# Designing a minibinder against a PROP1-like PPR protein

The target was the PROP1-like PPR domain-containing protein from Selaginella moellendorffii.

Target sequence: MIQAYARSSQLHRALRMLARMLLEGVEATEATVTALLTGCGFGGEVDEARKHFLRMEDDFGVRPSLTHFHCLVDALGRGKKLDEAEELVETMPYLPDKVSWVSLLAACRMHGDGGRAKRAASRILELDSQNTAASILLEESTRVSAC

Starting binder sequence: SLTEDLIMLHKKLKRQSRSPEVNRLIDELLRLLERLARVQRRGHSHDDEEEERRIFREIKRVVARLFAAVARAPMPRRLRRNLIFALTITEIMA

Structure prediction before any mutation:
């Protein structure tokens, strides 16, 4: 089996679990929406992740938490929507945290966006002057001695 | 199977709905899901895979119409939420 089939199988299992929760009368919760968004990200369904994130309060009565924003940033990054992912981190109604910027940075490295990677790494360094991982990633992205 | 679970789920939710438009669309969706379940049991021939893709396209169309109908129809908040969630699972599967 190829990797795409394995990821599709993970999505399928998550969907089946969610369907059975509804059959048993279990209410949608923060964790349920987290599982849905994570499954969409792993399955490569970025448009579905975005759609359900935007409707989750109206549809499910669940307000987006910082964790849900992390899920969407990760899904956008996996889908190579790096402009949108960066905009989301900068505009969400929470102070951007290290988890958000690290997720963006990892996606930028994966897809070869050095300019965005530099911005994300700089934001991480501002939040944590001792973040060695961010320093290493910034050096790799620039390939240039310090200014 | 996920398809069979969704058939049971949409049947359960239809019984709770008093909207003729929503119920008609759920019936259309159920017919498509039942066709899908039969195709999925037959295996994975090229013909079965082509029919499955056609059924998925029809399911997406009906689900889109259902999202709109559910948004318009008067119904208890809990029922609306459960319908939206069930449609979401169905849309992602398709």
């Amino acid at each position: 089996m190829i990797q795409a089939y394995a990821r599709s199988s993970q999505l399928h299992r998550a969907l089946r679990m969610l369907a059975r929760m509804l059959l048993e009368g279990v209410e949608a919760t923060e964790a349920t929406v987290t599982a849905l968004l994570t499954g969409c990200g792993f399955g490569g369904e970025v448009d579905e992740a975005r759609k359900h994130f935007l409707r989750m309060e109206d549809d499910f009565g669940v307000r987006p938490s910082l964790t849900h924003f992390h899920c969407l940033v990760d899904a956008l990054g996996r889908g190579k929507k790096l402009d949108e992912a960066e905009e989301l981190v900068e505009t969400m109604p929470y102070l951007p945290d290290k988890v958000s910027w690290v997720s963006l940075l990892a996606a930028c490295r994966m897809h070869g966006d050095g300019g965005r990677a530099k911005r994300a790494a700089s934001r991480i360094l501002e939040l944590d002057s001792q973040n060695t991982a961010a320093s290493i990633l910034l050096e790799e992205s620039t390939r240039v001695s310090a200014c | 199977s996920l398809t069979e679970d969704l058939i049971m789920l949409h049947k359960k939710l239809k019984r709770q709905s008093r909207s003729p438009e929503v119920n008609r669309l759920i019936d259309e969706l159920l017919r498509l899901l039942e066709r899908l379940a039969r195709v999925q049991r037959r295996g994975h021939s090229h013909d079965d895979e082509e029919e499955e893709r056609r059924i998925f396209r029809e399911i997406k169309r009906v689900v889109a119409r259902l999202f709109a109908a559910v948004a318009r129809a008067p119904m208890p908040r809990r029922l609306r939420r459960n319908l939206i969630f069930a449609l979401t699972i169905t849309e992602i599967m398709a």

All structures and binding effects described here were predicted by computation, not measured.

1. The first variant, M8E/F85N/T88H, altered the binder's first and fourth helices. In helix 1, Met8 had rested against target Leu23. In helix 4, Phe85 had nestled among target Leu18, Leu22, Ala28, Thr32, Leu36 and Phe60, while Thr88 had met Leu36 and His52. The changes rendered the binder more potent in predicted binding, and this variant became the current lead. Glu8 still touched target Leu23, Asn85 lay against Leu22 and Phe60 and hydrogen-bonded to Thr29, and His88 met Phe60. Trading a bulky ring for a small polar group may have helped helix 4 settle, although no single change could be credited.

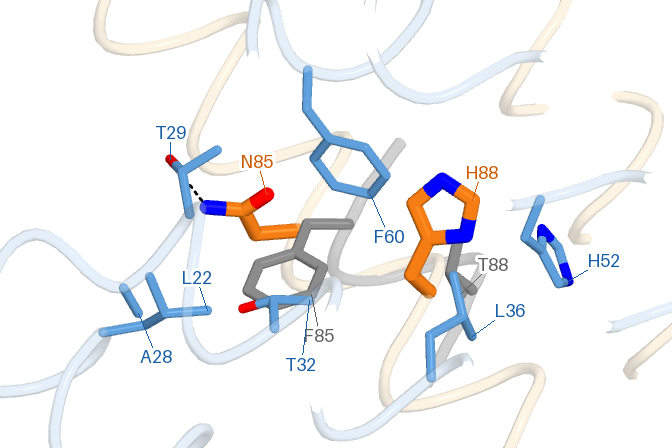
F85N and T88H are shown near target Leu22, Thr29, His52 and Phe60, with old side chains gray, new ones orange and target residues blue. In every panel, a dashed line is a polar contact in that particular model; only those that persist from model to model count as bonds in the text.

2. L2M/E8D changed two helix 1 residues: Leu2, which had contacted target His12, Leu15 and Arg16, and Glu8, which had contacted Leu23. Carrying this pair, the modelled complex appeared less stable than the current lead, which was kept. Met2 retained target His12 and Leu15 but lost Arg16, while Asp8 still reached Leu23. The lost contact may have mattered, as may aspartate's weaker tendency to form a helix.

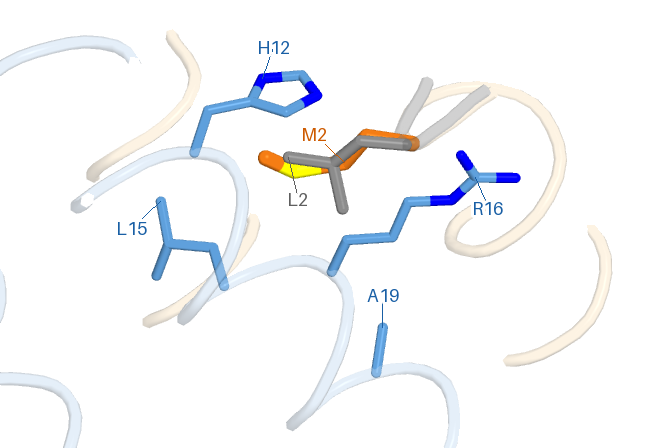
L2M is shown beside target His12, Leu15, Arg16 and Ala19.

3. I84R replaced a helix 4 isoleucine that had only grazed target Asp59 and Phe60. Under this variant, interaction with the target was predicted to be essentially unaffected, and the change was not adopted. Arg84 merely brushed target Asp58 and Asp59. It formed no salt bridge, which suggested that placing a positive charge near acidic residues was not enough by itself.

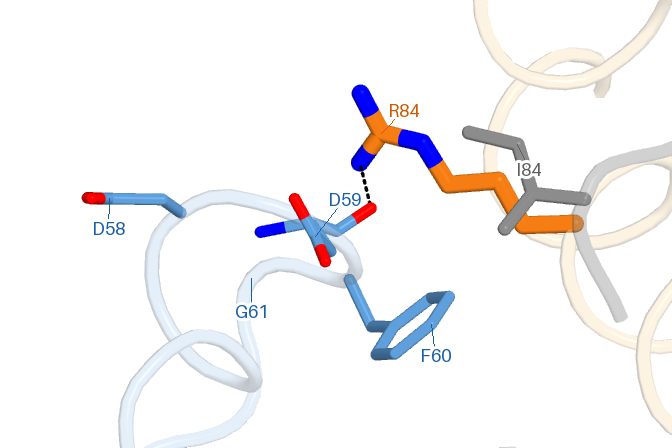
I84R is shown with target Asp58, Asp59, Phe60 and Gly61.

4. I84R/N85G combined the same change at the lightly engaged Ile84 with replacement of Asn85, which had touched target Leu22 and Phe60 and hydrogen-bonded to Thr29. The pair was predicted to render the binder far more potent, and the variant became the current lead. Gly85 made a backbone-to-backbone hydrogen bond with target Asp59, and Arg84 now formed a salt bridge to that residue, despite the like charge of target Arg55 nearby. Binder His88 gained a hydrogen bond to target His52, and Phe67, in binder helix 3, came against Arg55. Since I84R alone had done little, the gain pointed to glycine, alone or in partnership with arginine. Removing the side chain probably let the two backbones approach.

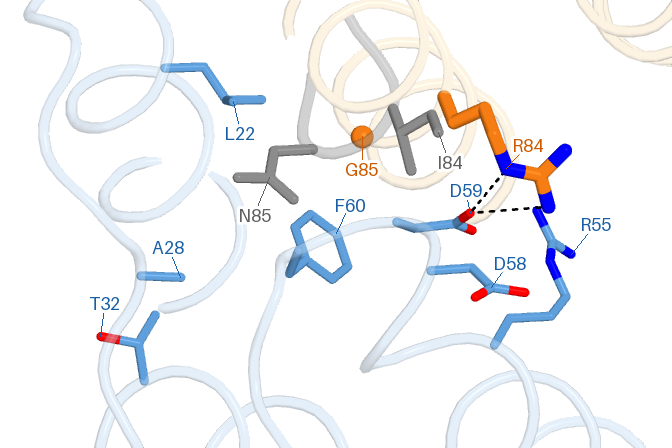
N85G and I84R are shown near target Leu22, Arg55, Asp59 and Phe60.

5. L9K/E91P replaced Leu9 in helix 1, which had lain against target Leu22 and Leu23, and Glu91 in helix 4, which had formed salt bridges with target Lys51 and Arg55. With these changes, the computed complex appeared far less stable than the current lead. No reliable binding arrangement emerged, so new contacts could not be assigned. Either change could have been responsible: lysine brought charge to a hydrophobic patch, while proline removed an acid and may have distorted the helix.

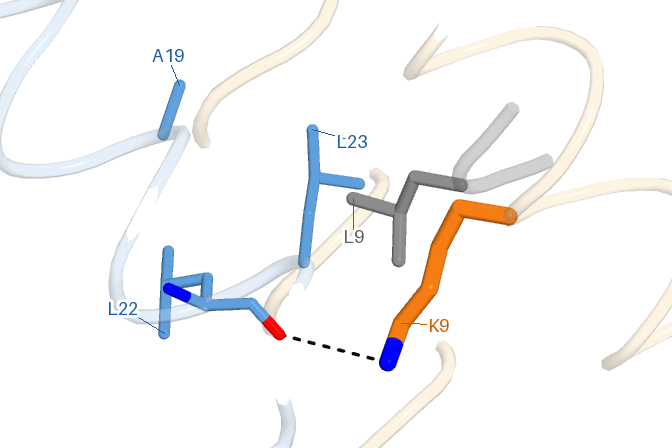
L9K is shown with target Ala19, Leu22 and Leu23.

6. R84L exchanged the binder arginine that had lain along target Asp59 and paired with its charge. Under this variant, interaction was expected to be disfavoured relative to the current lead. Leu84 still touched Asp59 but could not form a salt bridge, and the bridge from binder Arg78 to target Glu27 also disappeared. Nonpolar contact apparently could not replace charge pairing here.

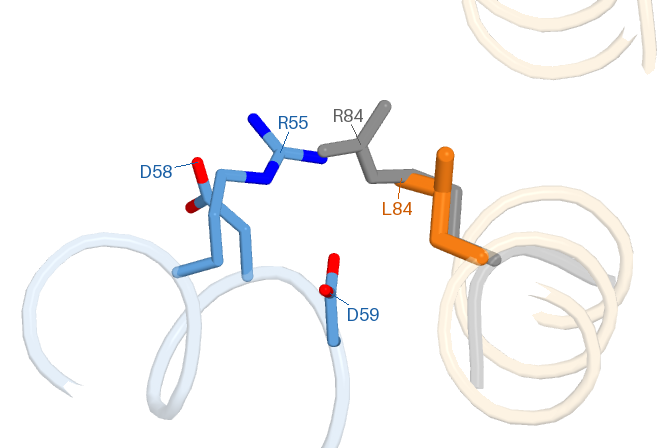
R84L is shown beside target Arg55, Asp58 and Asp59.

7. L2F/E8D/L9K altered helix 1, where Leu2 had met target His12, Leu15 and Arg16, Glu8 had met Leu23, and Leu9 had met Leu22 and Leu23. The changes left the binder far less potent than the current lead in predicted binding. It could not be placed on the target with confidence. L9K had also appeared in variant 5, strengthening the suspicion that this position needed a hydrophobic residue, although neither variant isolated it.

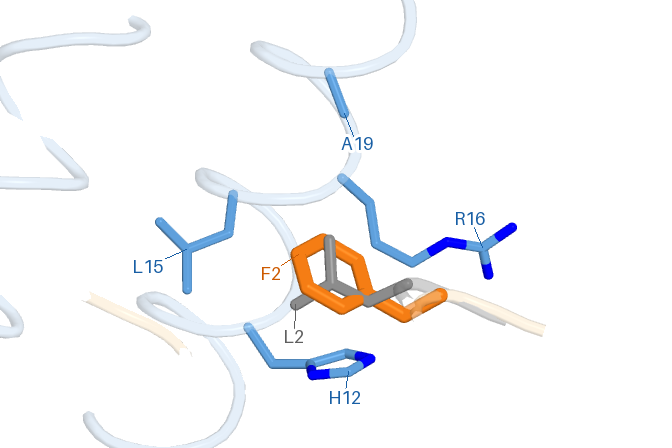
L2F is shown near target His12, Leu15, Arg16 and Ala19, with the variant laid onto the earlier design's pose.

8. L6I/E8D changed Leu6, a helix 1 residue that had only skimmed target Ala19, along with Glu8 beside target Leu23. Carrying both, the modelled complex appeared less stable than the current lead. Ile6 made no consistent target contact, and Asp8 remained against Leu23. These small contact differences did little to explain the loss. Both new residues are poorer helix formers than those they replaced, so helix 1 itself may have suffered.

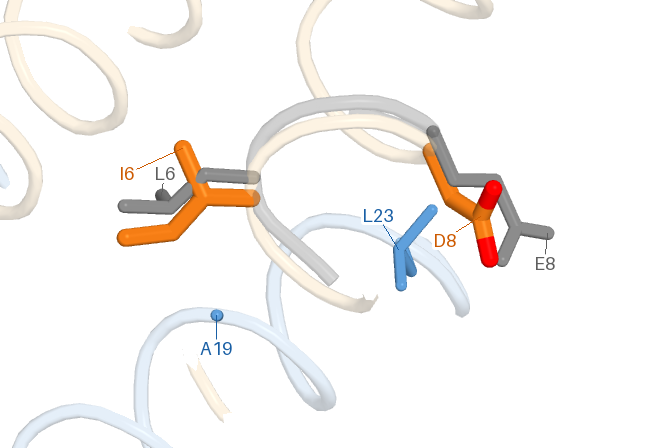
E8D and L6I are shown with target Ala19 and Leu23.

9. R84G removed the helix 4 side chain that had formed the salt bridge with target Asp59. Interaction was predicted to be disfavoured under this variant, and the current lead stayed. Gly84 scarcely reached Asp59. Together with R84L, this suggested that arginine made a contribution of its own once Gly85 was present.

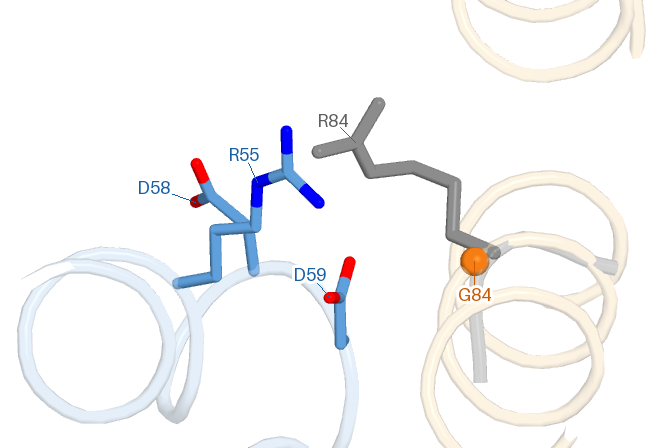
R84G is shown near target Arg55, Asp58 and Asp59.

10. K12M/R78N/R84Y replaced three basic binder residues. Lys12 in helix 1 had hydrogen-bonded to the backbone of target Leu23, while Arg78 and Arg84 in helix 4 had formed salt bridges with target Glu27 and Asp59, respectively. The changes were computed to render the binder far less potent than the current lead. Each new residue touched the same partner but lost the polar bond, and binder Glu91 came near the like charge of target Glu48. The missing bonds probably explained much of the loss, though their shares could not be separated.

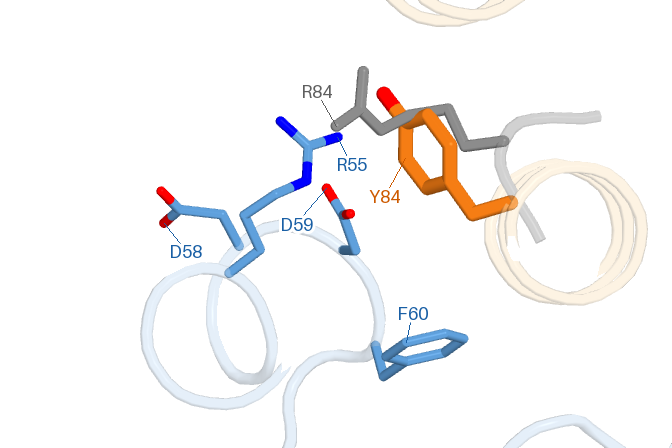
R84Y is shown with target Arg55, Asp58, Asp59 and Phe60.

11. L2T/R81K/G85A changed Leu2, which had contacted target His12, Leu15 and Arg16, and two helix 4 residues: Arg81, paired with target Glu27, and Gly85, bonded to the backbone of target Asp59. The predicted complex appeared far less stable than the current lead. Thr2 traded its packing for a hydrogen bond to the target backbone at His12, while Lys81 kept the salt bridge. Ala85 touched target Leu22 and Phe60 but lost the backbone bond. Even a methyl group may have held the chains apart, although the lost packing at binder position 2 could also have contributed.

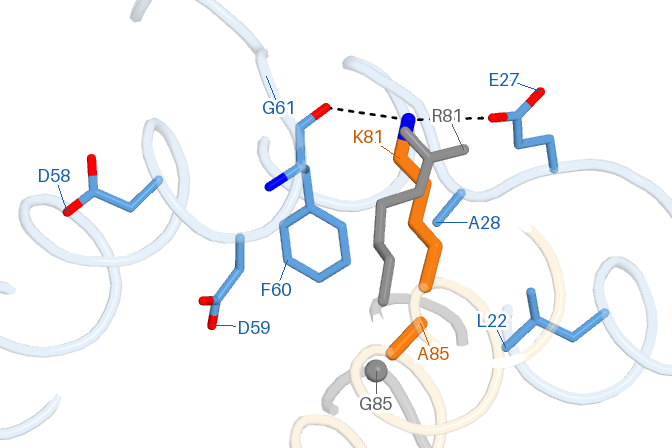
R81K and G85A are shown near target Leu22, Glu27, Asp59 and Phe60.

12. L2V/E8Q altered the helix 1 leucine lying against target His12, Leu15 and Arg16 and the glutamate beside target Leu23. Under this variant, predicted interaction was about unchanged, and the current lead was retained. Val2 and Gln8 kept the same partners. This suggested that binder position 2 accepted a smaller branched hydrophobic residue and that position 8 did not need a charge.

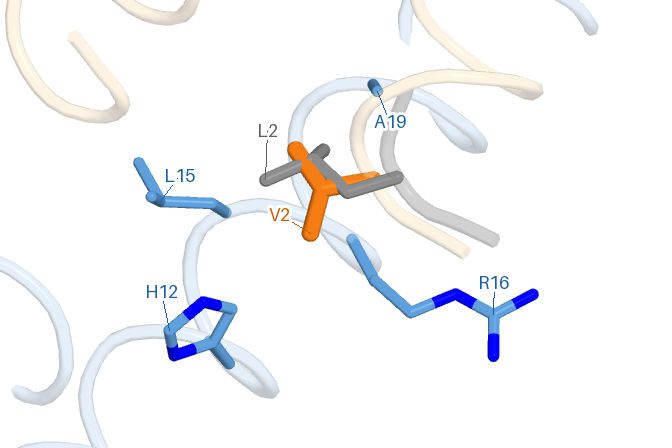
L2V is shown beside target His12, Leu15, Arg16 and Ala19.

13. N82Y/G85R/A86N changed helix 4, where Asn82 and Ala86 had lightly touched target Leu22 and Gly85 had bonded to the backbone of target Asp59. The changes rendered the binder far less potent than the current lead in modelled binding. No dependable placement on the target was found. Three larger side chains probably crowded a close-fitting region, with arginine in place of glycine a likely but unproven cause.

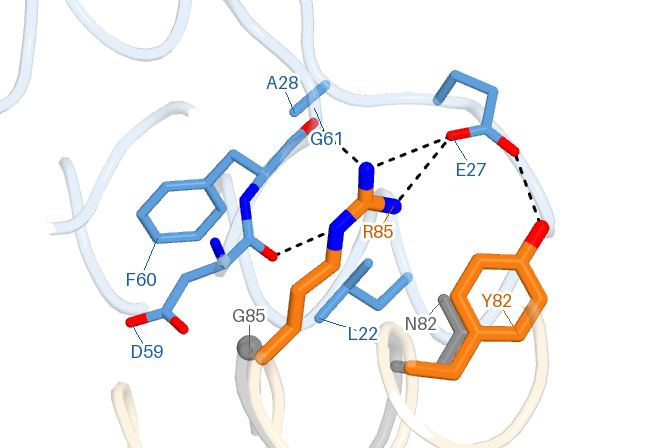
G85R and N82Y are shown with target Leu22, Glu27, Asp59 and Phe60.

14. R81Q/E91I replaced two charged helix 4 residues: Arg81 had paired with target Glu27, and Glu91 with target Lys51 and Arg55. Carrying these changes, the computed complex appeared far less stable than the current lead. Gln81 only grazed the target from Glu57 to Gly61, and Ile91 had no lasting contact. The salt bridges had probably helped hold the helix in place, though the variant did not show which mattered more.

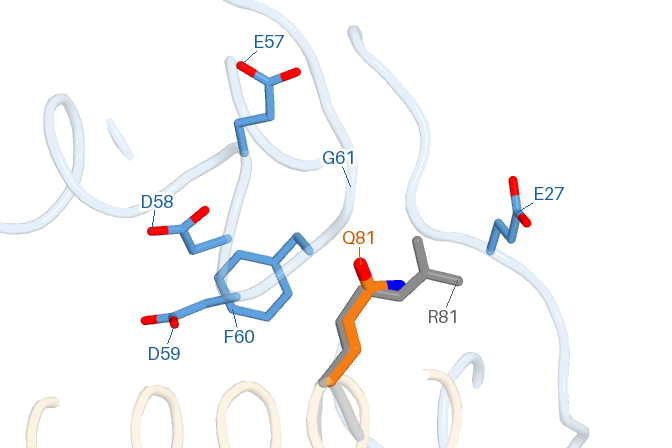
R81Q is shown near target Glu27 and the stretch from Glu57 to Gly61.

15. I92A shortened a residue near the end of helix 4 that had contacted target Leu11, Leu15, Leu36 and His52. Under this variant, interaction was predicted to be favoured, and it became the current lead. Ala92 kept only target Leu15, and binder Arg78 lost its salt bridge to target Glu27. The contacts therefore did not explain the gain; alanine may have eased crowding or steadied the helix.

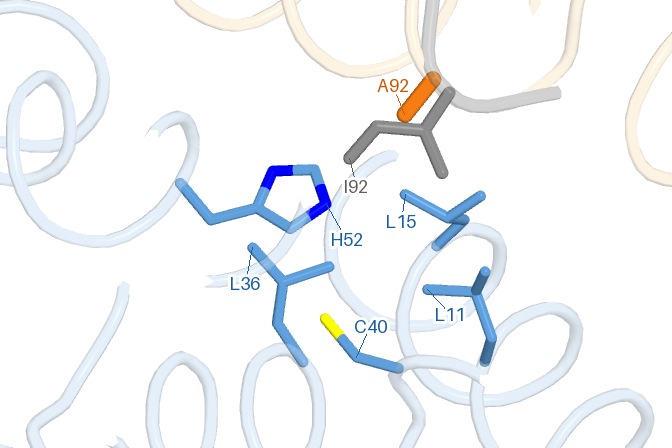
I92A is shown with target Leu11, Leu15, Leu36, Cys40 and His52.

The best design overall was variant 15, which carried M8E/I84R/F85G/T88H/I92A relative to the start. Its predicted binding was far better than the starting design's, and its interface was modelled with confidence.

Final binder sequence: SLTEDLIELHKKLKRQSRSPEVNRLIDELLRLLERLARVQRRGHSHDDEEEERRIFREIKRVVARLFAAVARAPMPRRLRRNLRGALHITEAMA

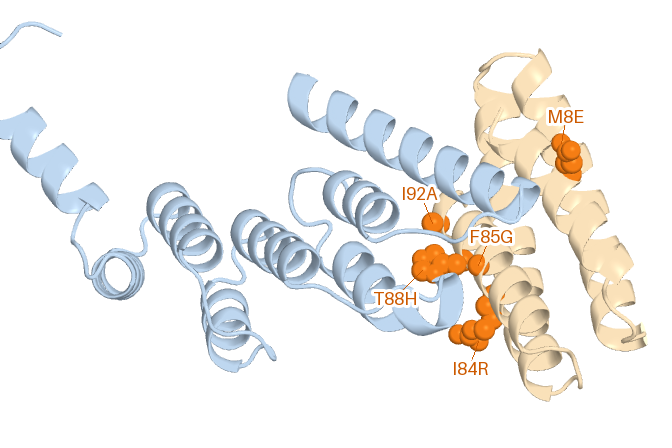
The whole final complex is shown with the target pale blue, the binder pale orange and the side chains that differ from the start as orange spheres.

On binder helix 1, the predictions favoured leucine or valine at position 2 against target His12, Leu15 and Arg16, and leucine at position 9 against Leu22 and Leu23. Glutamate or glutamine suited position 8. The best design also kept binder Asp5, never varied, paired with target Arg16 and Arg20, and binder Lys12 bonded to the backbone of target Leu23.

On helix 4, the predictions favoured a close approach flanked by complementary charges. Gly85 met the backbone of target Asp59, while Arg81, Arg84 and Glu91 paired with target Glu27, Asp59 and Arg55, respectively. Binder His88 hydrogen-bonded to target His52 and Asp59, and Ile89 covered target Leu15, Leu18, Ala19 and Phe60. Alanine was preferred to isoleucine at position 92.

The predictions argued directly against replacing Arg84 with leucine or glycine. On evidence from combined changes only, they also argued against a side chain at binder position 85, lysine at 9, aspartate at 8, and removing the charges at 81 and 91.